# Substitutions in a minibinder against a CheW-like protein

The target was a CheW-like domain-containing protein from *Magnetospirillum gryphiswaldense*.

Target sequence: MDLTGHGVRMVRFSAGGHAFAVEARHVRAMLTTAPEQARQAEDLLGLALLPGPRRWLVMEADGVPHCIEVAEPVRLQVIDAQDIHLPPPLLAARLTLPALIAIAFDHQGPVLVLDPLSLLVR

Starting binder: NEILYIFGGEEFELEEEEEFEKLSKREKFKGFYKILEKYAIREDDTEEDVEALLDESERFIDN

Predicted starting complex, target first:
């Protein structure tokens, strides 16, 4: 996939007061009513659940769909590939979130880019 | 259930967001510190450990 000089389509969501994103190619759908089976993003990310409206993302990892409950807002956002960075060495060595593969910055602050396979399949 | 697709350029139902100015270095660092506090800084870190991480982070957000 050639991402040079082009933006990366991301589905941006919130959990536990932090902003996260996954590449849009991993998201099949967003649901506005709770499905019968869903995993909370906060549980997967080690965060406390905060009050507020919820959305459900159908994420695919290794061909398997998972419904993940997230906080609003949920946004399709194109992020310039030049604004997406690997964690620097010291941070990478200390991170307690293995699913974090990159960090982006947008107008609202840092956005943590996640690998759905690492996040959903353990 | 209402299903929204985003593949292949299909419309995705999202909240509209006004254009905003880029964040200052200070604003970027404040947001980034919350991430460090949650996922990288530990209770048993010395001041030197935390300072090294903050120095790296400051350089990182400068691009």
């Amino acid at each position: 996939m050639d991402l040079t000089g082009h933006g990366v389509r991301m589905v941006r969501f919130s959990a536990g007061g932090h902003a996260f994103a996954v590449e849009a190619r991993h998201v099949r759908a967003m649901l506005t009513t709770a499905p019968e089976q869903a995993r909370q993003a906060e549980d997967l990310l080690g965060l406390a659940l905060l009050p507020g409206p919820r959305r459900w993302l159908v994420m695919e990892a290794d061909g398997v769909p998972h419904c993940i409950e997230v906080a609003e807002p949920v946004r399709l956002q194109v992020i310039d590939a030049q604004d997406i960075h690997l964690p620097p060495p010291l941070l990478a060595a200390r991170l307690t979130l293995p699913a974090l593969i990159a960090i982006a910055f947008d107008h609202q602050g840092p956005v943590l880019v996640l690998d759905p396979l690492s996040l959903l399949v353990r | 259930n209402e299903i929204l697709y985003i593949f292949g350029g299909e419309e995705f139902e999202l909240e509209e967001e006004e254009e905003f100015e880029k964040l200052s270095k200070r604003e970027k660092f404040k947001g980034f510190y919350k991430i460090l506090e949650k996922y990288a800084i530990r209770e048993d870190d010395t001041e030197e450990d935390v300072e090294a991480l903050l120095d790296e982070s400051e350089r990182f957000i400068d691009n």

All structures and binding effects described here were computed, and none was tested experimentally.

## L4Y, F7R, E17R, A40W

The variant with L4Y, F7R, E17R and A40W ranked far worse than the starting baseline. Binder Glu17 had hydrogen-bonded to target His107, and the Ala40 backbone to target Arg94. Tryptophan may have crowded the latter site, but no reliable complex emerged.

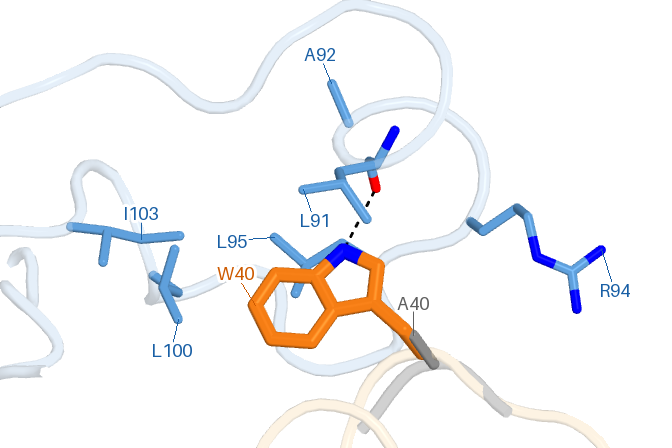
A40W near target Leu91, Arg94 and Leu95, with the old side chain gray, the new one orange and target residues blue. The close-ups each come from a single predicted structure, whose polar contacts are dashed; a bond that most other predictions lack is treated as absent in the text.

## E21D, K38R, A40T

The predicted effect of E21D, K38R and A40T was strongly negative. Binder Lys38 had lain against target Leu47 and hydrogen-bonded to the Gly46 backbone. Arginine kept the charge but has a broader tip; with the binder's placement uncertain, its fit could not be judged.

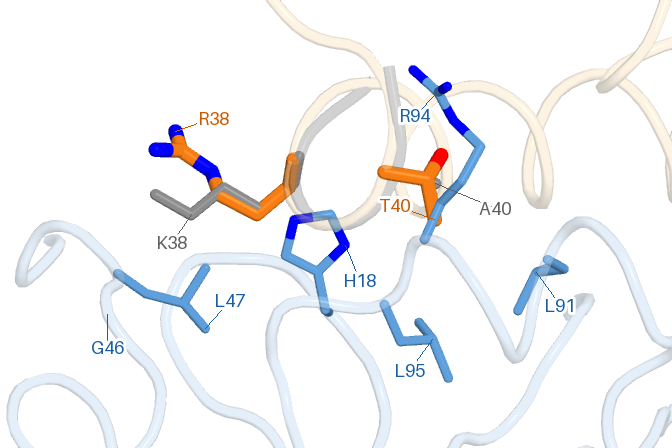
K38R and A40T near target Gly46, Leu47 and Arg94.

## E17D, E21D, E56M

Together, E17D, E21D and E56M ranked much worse, without a dependable pose. Binder Glu56, in the second helix, had hydrogen-bonded to the backbone of target Leu90 and Leu91. Methionine lacks the carboxylate suited to accepting such bonds, a plausible cost.

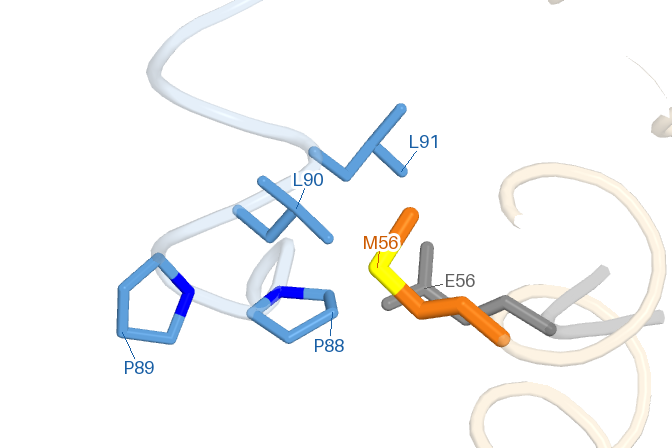
E56M beside target Pro88, Pro89, Leu90 and Leu91.

## E2D, I3G, L14A, F60L

The combination of E2D, I3G, L14A and F60L ranked worse. In the binder, Ala14 gave up leucine's contacts with target Arg75 and Leu76, while Leu60 still met target His85, Pro88 and Phe105 but missed Ile103. Smaller side chains apparently covered these surfaces less fully.

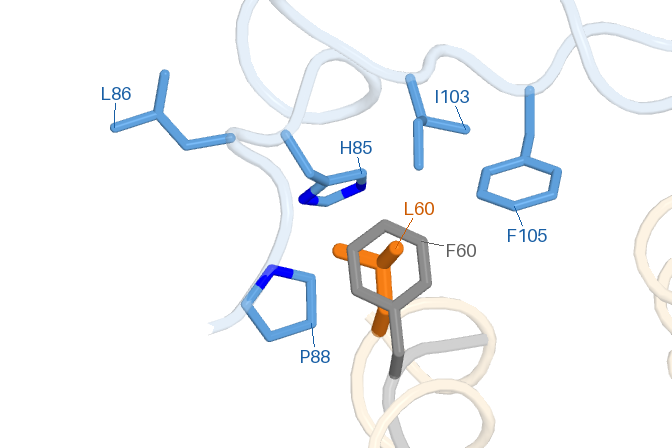
F60L among target His85, Pro88, Ile103 and Phe105.

## E2H, F7D, K34H, E56F

E2H, F7D, K34H and E56F had a large negative predicted effect. Binder Phe56 touched target Pro88 and Leu90 but could not reproduce glutamate's hydrogen bonds. The binder shifted, and its Leu53 left target Leu90 and Leu91. New contacts, including a salt bridge from binder Lys22 to target Asp83, did not compensate.

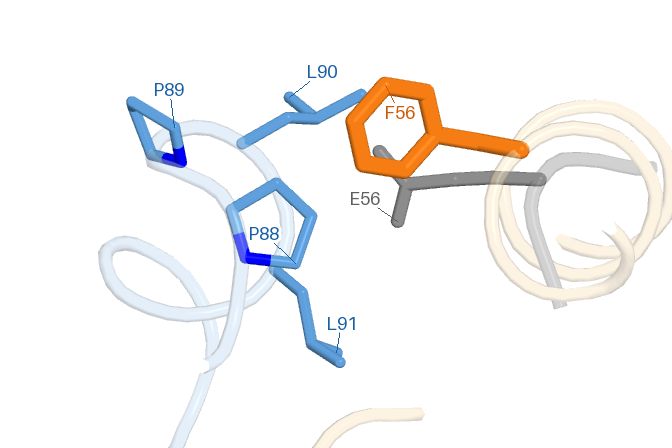
E56F beside target Pro88, Leu90 and Leu91.

## E2G, F12Y, L36S

With E2G, F12Y and L36S, the design ranked far worse and had no well-defined complex. Binder Phe12 had rested against target Met30, Val74 and Leu76, and binder Leu36 against target Leu91. Both substitutions put hydroxyls at nonpolar contacts, where they may have lacked partners.

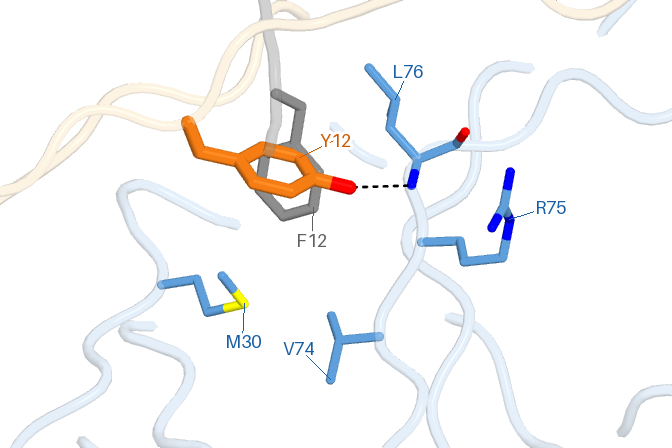
F12Y near target Met30, Val74 and Leu76.

## L4F, Y5F, L53M, N63Q

The variant carrying L4F, Y5F, L53M and N63Q also ranked far worse. In a shifted pose, binder position 4 traded its backbone hydrogen bond with target Met30 for contact with Thr32. Binder Met53 retained target Leu90 and Arg94 but lost Leu91, suggesting that hydrophobicity alone did not preserve the fit.

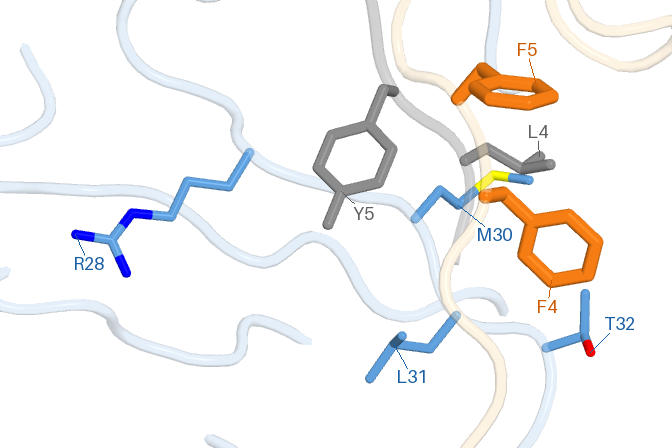
L4F and Y5F near target Arg28, Met30 and Thr32.

## Y39W, D45Q, E56K, I61D

For Y39W, D45Q, E56K and I61D, the predicted effect was sharply negative. Binder Tyr39 had hydrogen-bonded to the target Leu45 backbone while contacting Leu97 and Leu112; tryptophan is larger and lacks its hydroxyl. D45Q removed the charge behind a salt bridge with target Arg94. The complex was too uncertain to apportion the loss.

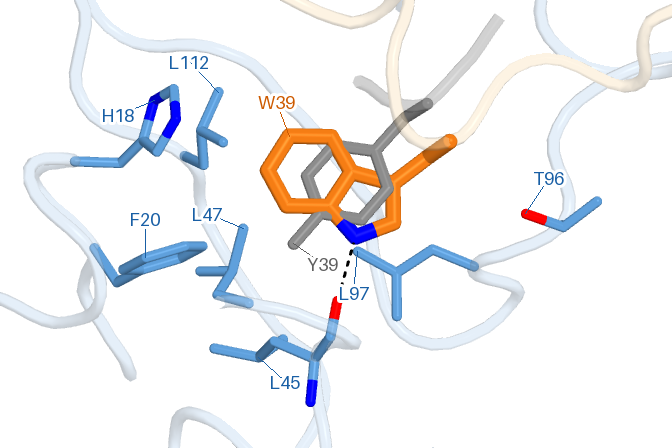
Y39W among target Leu45, Thr96, Leu97 and Leu112.

## F7I, L23F, E56M, F60Y

Combining F7I, L23F, E56M and F60Y ranked much worse and left the pose unresolved. The binder again lacked the Glu56 carboxylate, and Tyr60 brought a hydroxyl toward the largely nonpolar target patch of Pro88, Ile103 and Phe105. Either could have contributed.

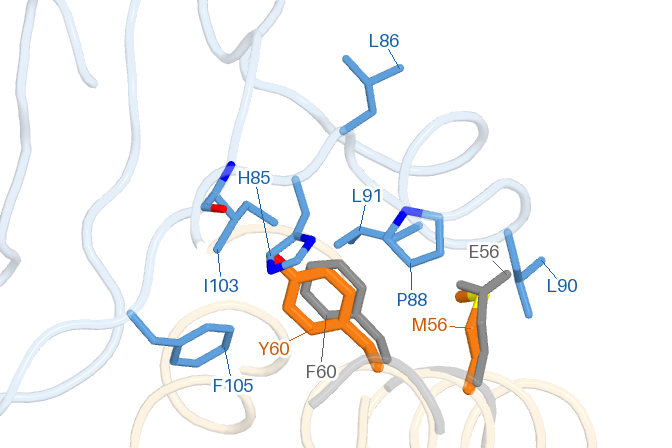
F60Y and E56M overlaid on the baseline pose, near target Pro88, Leu90, Leu91 and Phe105.

## E17R, L23Y, Y39K, L53D

E17R, L23Y, Y39K and L53D ranked far below the baseline. Charges replaced binder Tyr39 and Leu53, both of which had covered target leucines. Burying charge is generally costly, although no trustworthy model showed where these side chains went.

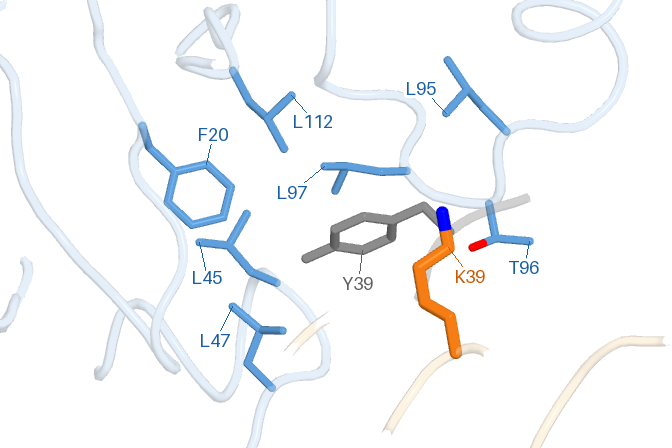
Y39K overlaid on the baseline pose, near target Leu45, Leu97 and Leu112.

## F7Y, L14V, Y39L, F60L

The predicted effect of F7Y, L14V, Y39L and F60L was negative. Binder Leu39 touched target His18 and Leu95 but lost tyrosine's hydrogen bonds to Leu45 and Thr96. Neighboring binder Lys38 also let go, and Leu60 missed target Ile103 and Phe105. These losses apparently outweighed a new salt bridge between binder Glu13 and target Arg75.

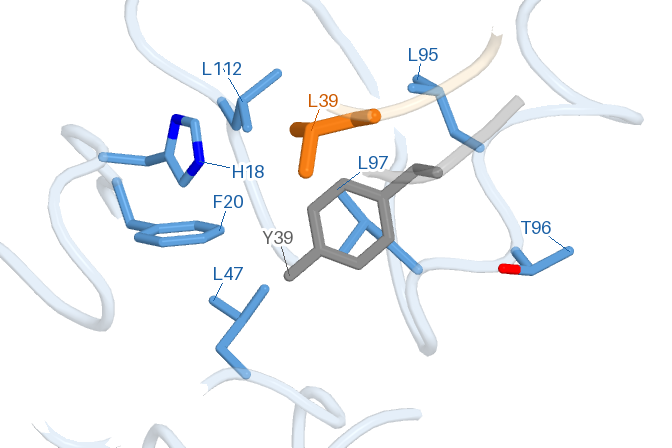
Y39L among target His18, Leu95, Thr96 and Leu112.

## E21K, L23Y, F32M

With E21K, L23Y and F32M, the ranking was far worse. Binder Met32 kept phenylalanine's contacts with target Ile103 and Phe105 but not Leu91. Binder Tyr23 gained hydrogen bonds to the target backbone at Gln108 and Gly109, yet the pose moved and binder Tyr39 lost target Leu112, possibly a poor exchange.

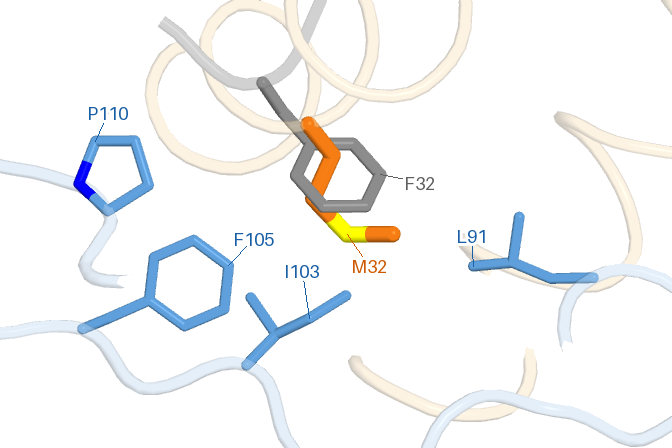
F32M near target Leu91, Ile103 and Phe105.

## F7L, E17A, L36W, A40F

F7L, E17A, L36W and A40F gave a strongly negative predicted effect and no credible placement. Alanine at binder position 17 could not supply a side-chain hydrogen bond to target His107. The rings at 36 and 40 may also have been too bulky beside target Leu91 and Arg94.

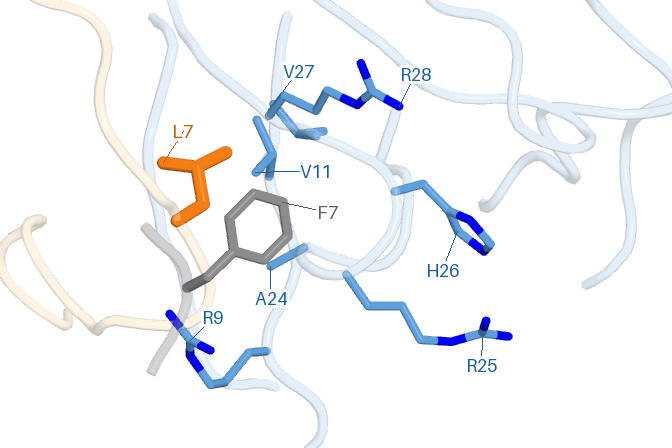
F7L overlaid on the baseline pose, near target Arg25, Val27 and Arg28.

## F32L, I35V, N63Q

The variant with F32L, I35V and N63Q ranked better and became the baseline. Binder Leu32 only grazed target Ile103 and Phe105, while Val35 kept isoleucine's contacts with target Pro110 and Leu112. The longer Gln63 reached target His85, and binder Glu15 gained a salt bridge with target Arg75. Trimming the first helix may have eased its seating, but no substitution was tested alone.

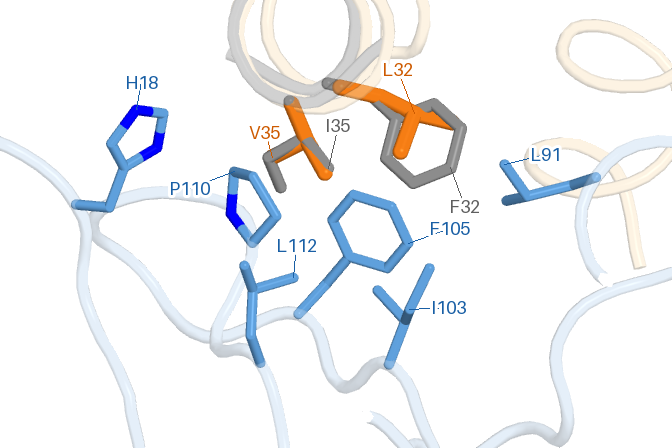
I35V and F32L near target Ile103, Phe105, Pro110 and Leu112.

## F20I, V35A, L53A, E56Q

Against this new baseline, F20I, V35A, L53A and E56Q ranked far worse, with the pose undetermined. Alanines at binder positions 35 and 53 offered little surface to target Leu112, Leu90 and Leu91. Gln56 kept glutamate's length but lost its charge, perhaps weakening the hydrogen bonds to the target backbone.

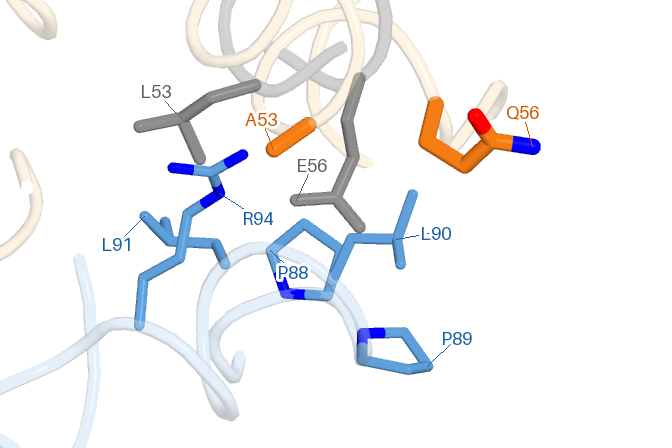
E56Q and L53A near target Pro89, Leu90, Leu91 and Arg94.

## V35A, L36S, L53R

The predicted effect of V35A, L36S and L53R was heavily negative. All replaced binder side chains that had covered target leucines, and Arg53 would have put positive charge near target Arg94. These explanations remained tentative without a reliable complex.

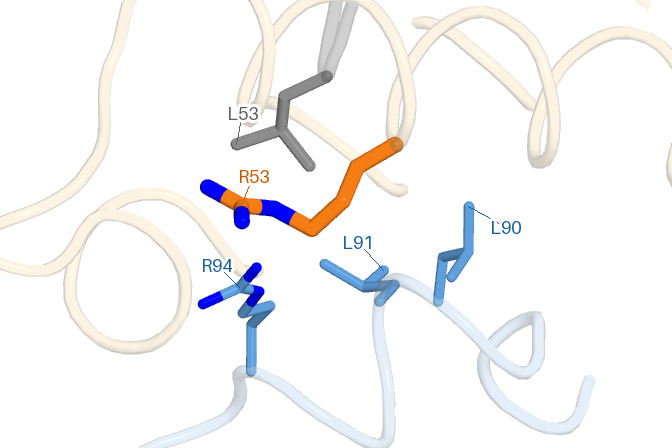
L53R near target Leu90, Leu91 and Arg94.

## L14K, E15S, F20I, F60Y

Together, L14K, E15S, F20I and F60Y ranked much worse. The binder shifted, and its positions 14, 15 and 20 disengaged from target Leu76, Arg75 and His107, respectively. Of phenylalanine's target partners, Tyr60 kept only Pro88, consistent with a hydroxyl being unwelcome there.

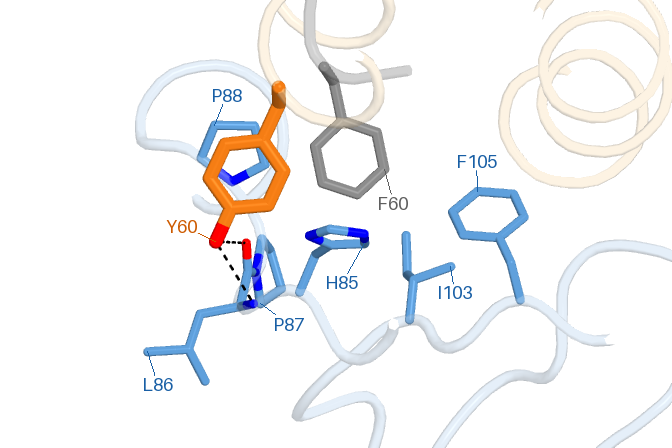
F60Y among target His85, Pro88, Ile103 and Phe105.

## Y5Q, L32I, Q63H

Y5Q, L32I and Q63H ranked far worse. Binder Ile32 settled against target Ile103, but His63 lost target His85 and binder Phe60 lost target Phe105. Isoleucine's branching near the backbone may have disturbed the fit, though these modest changes did not fully explain the large drop.

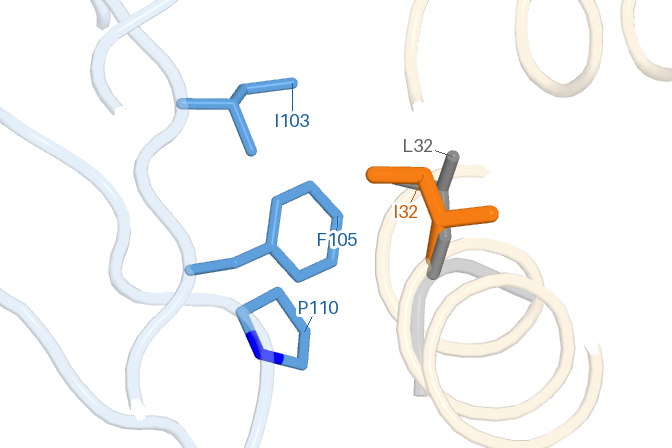
L32I near target Ile103, Phe105 and Pro110.

## E10V, E27K, K34R, I61V

For E10V, E27K, K34R and I61V, the predicted effect was positive, and the variant became the baseline. Where lysine had only brushed target His18, binder Arg34 lay against it and hydrogen-bonded to the Gly17 backbone. Binder Val61 met target Phe105 more fully, while Val10 and Lys27 made no consistent target contact.

The pose shifted, costing binder Glu15 its salt bridge and Val35 its contact with target Pro110. The gains at 34 and 61 plausibly outweighed these losses, although neither was isolated.

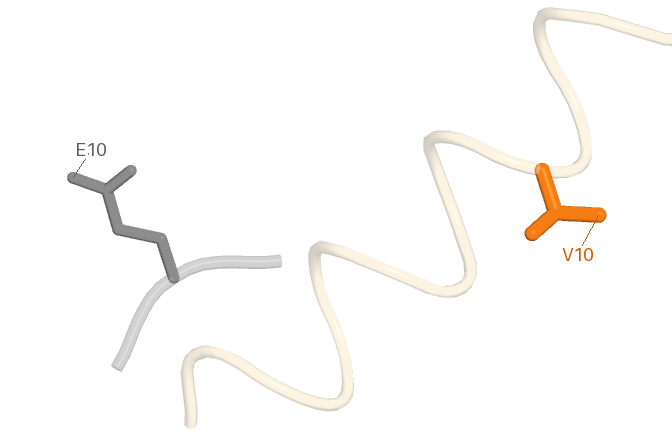
E10V with the previous binder overlaid on the variant's pose and no target residue close enough to draw.

## The resulting design

The best design carried E10V, E27K, F32L, K34R, I35V, I61V and N63Q. It ranked far better than the start, and its interface was modeled with confidence.

Final binder: NEILYIFGGVEFELEEEEEFEKLSKRKKFKGLYRVLEKYAIREDDTEEDVEALLDESERFVDQ

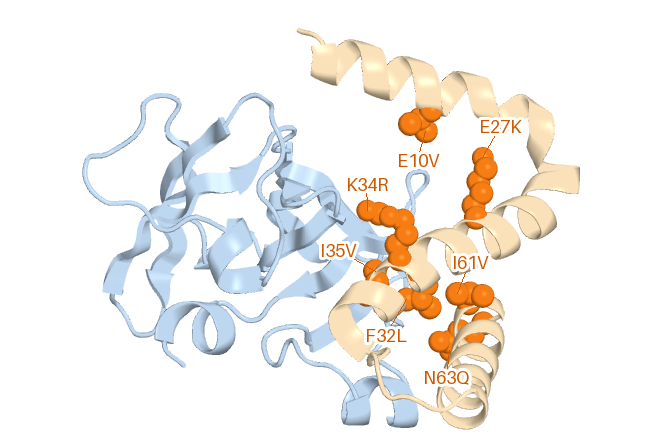
The final complex, with the target pale blue, the binder pale orange and side chains differing from the start as orange spheres.

## What the target wants from a binder

The predictions favored close-fitting nonpolar side chains: binder Leu36 and Leu53 at target Leu91, Val35 at target Leu112, and Phe60 and Val61 around target Phe105. Binder Phe20 covered target His107. Leucine at 32 and glutamine at 63 accompanied an improvement.

They also favored polar groups matched to exposed target backbone: binder Arg34 at Gly17, Lys38 at Gly46, Tyr39 at Leu45 and Thr96, and Glu56 at Leu90 and Leu91. Target Arg94 paired with the binder's acidic Asp45 and the backbone of its small Ala40.

The models argued against replacing binder Tyr39, Leu53, Glu56 or Phe60, enlarging Ala40, shrinking Val35 to alanine, or putting serine or tryptophan at 36. Because substitutions always came in groups, these preferences remained inferences.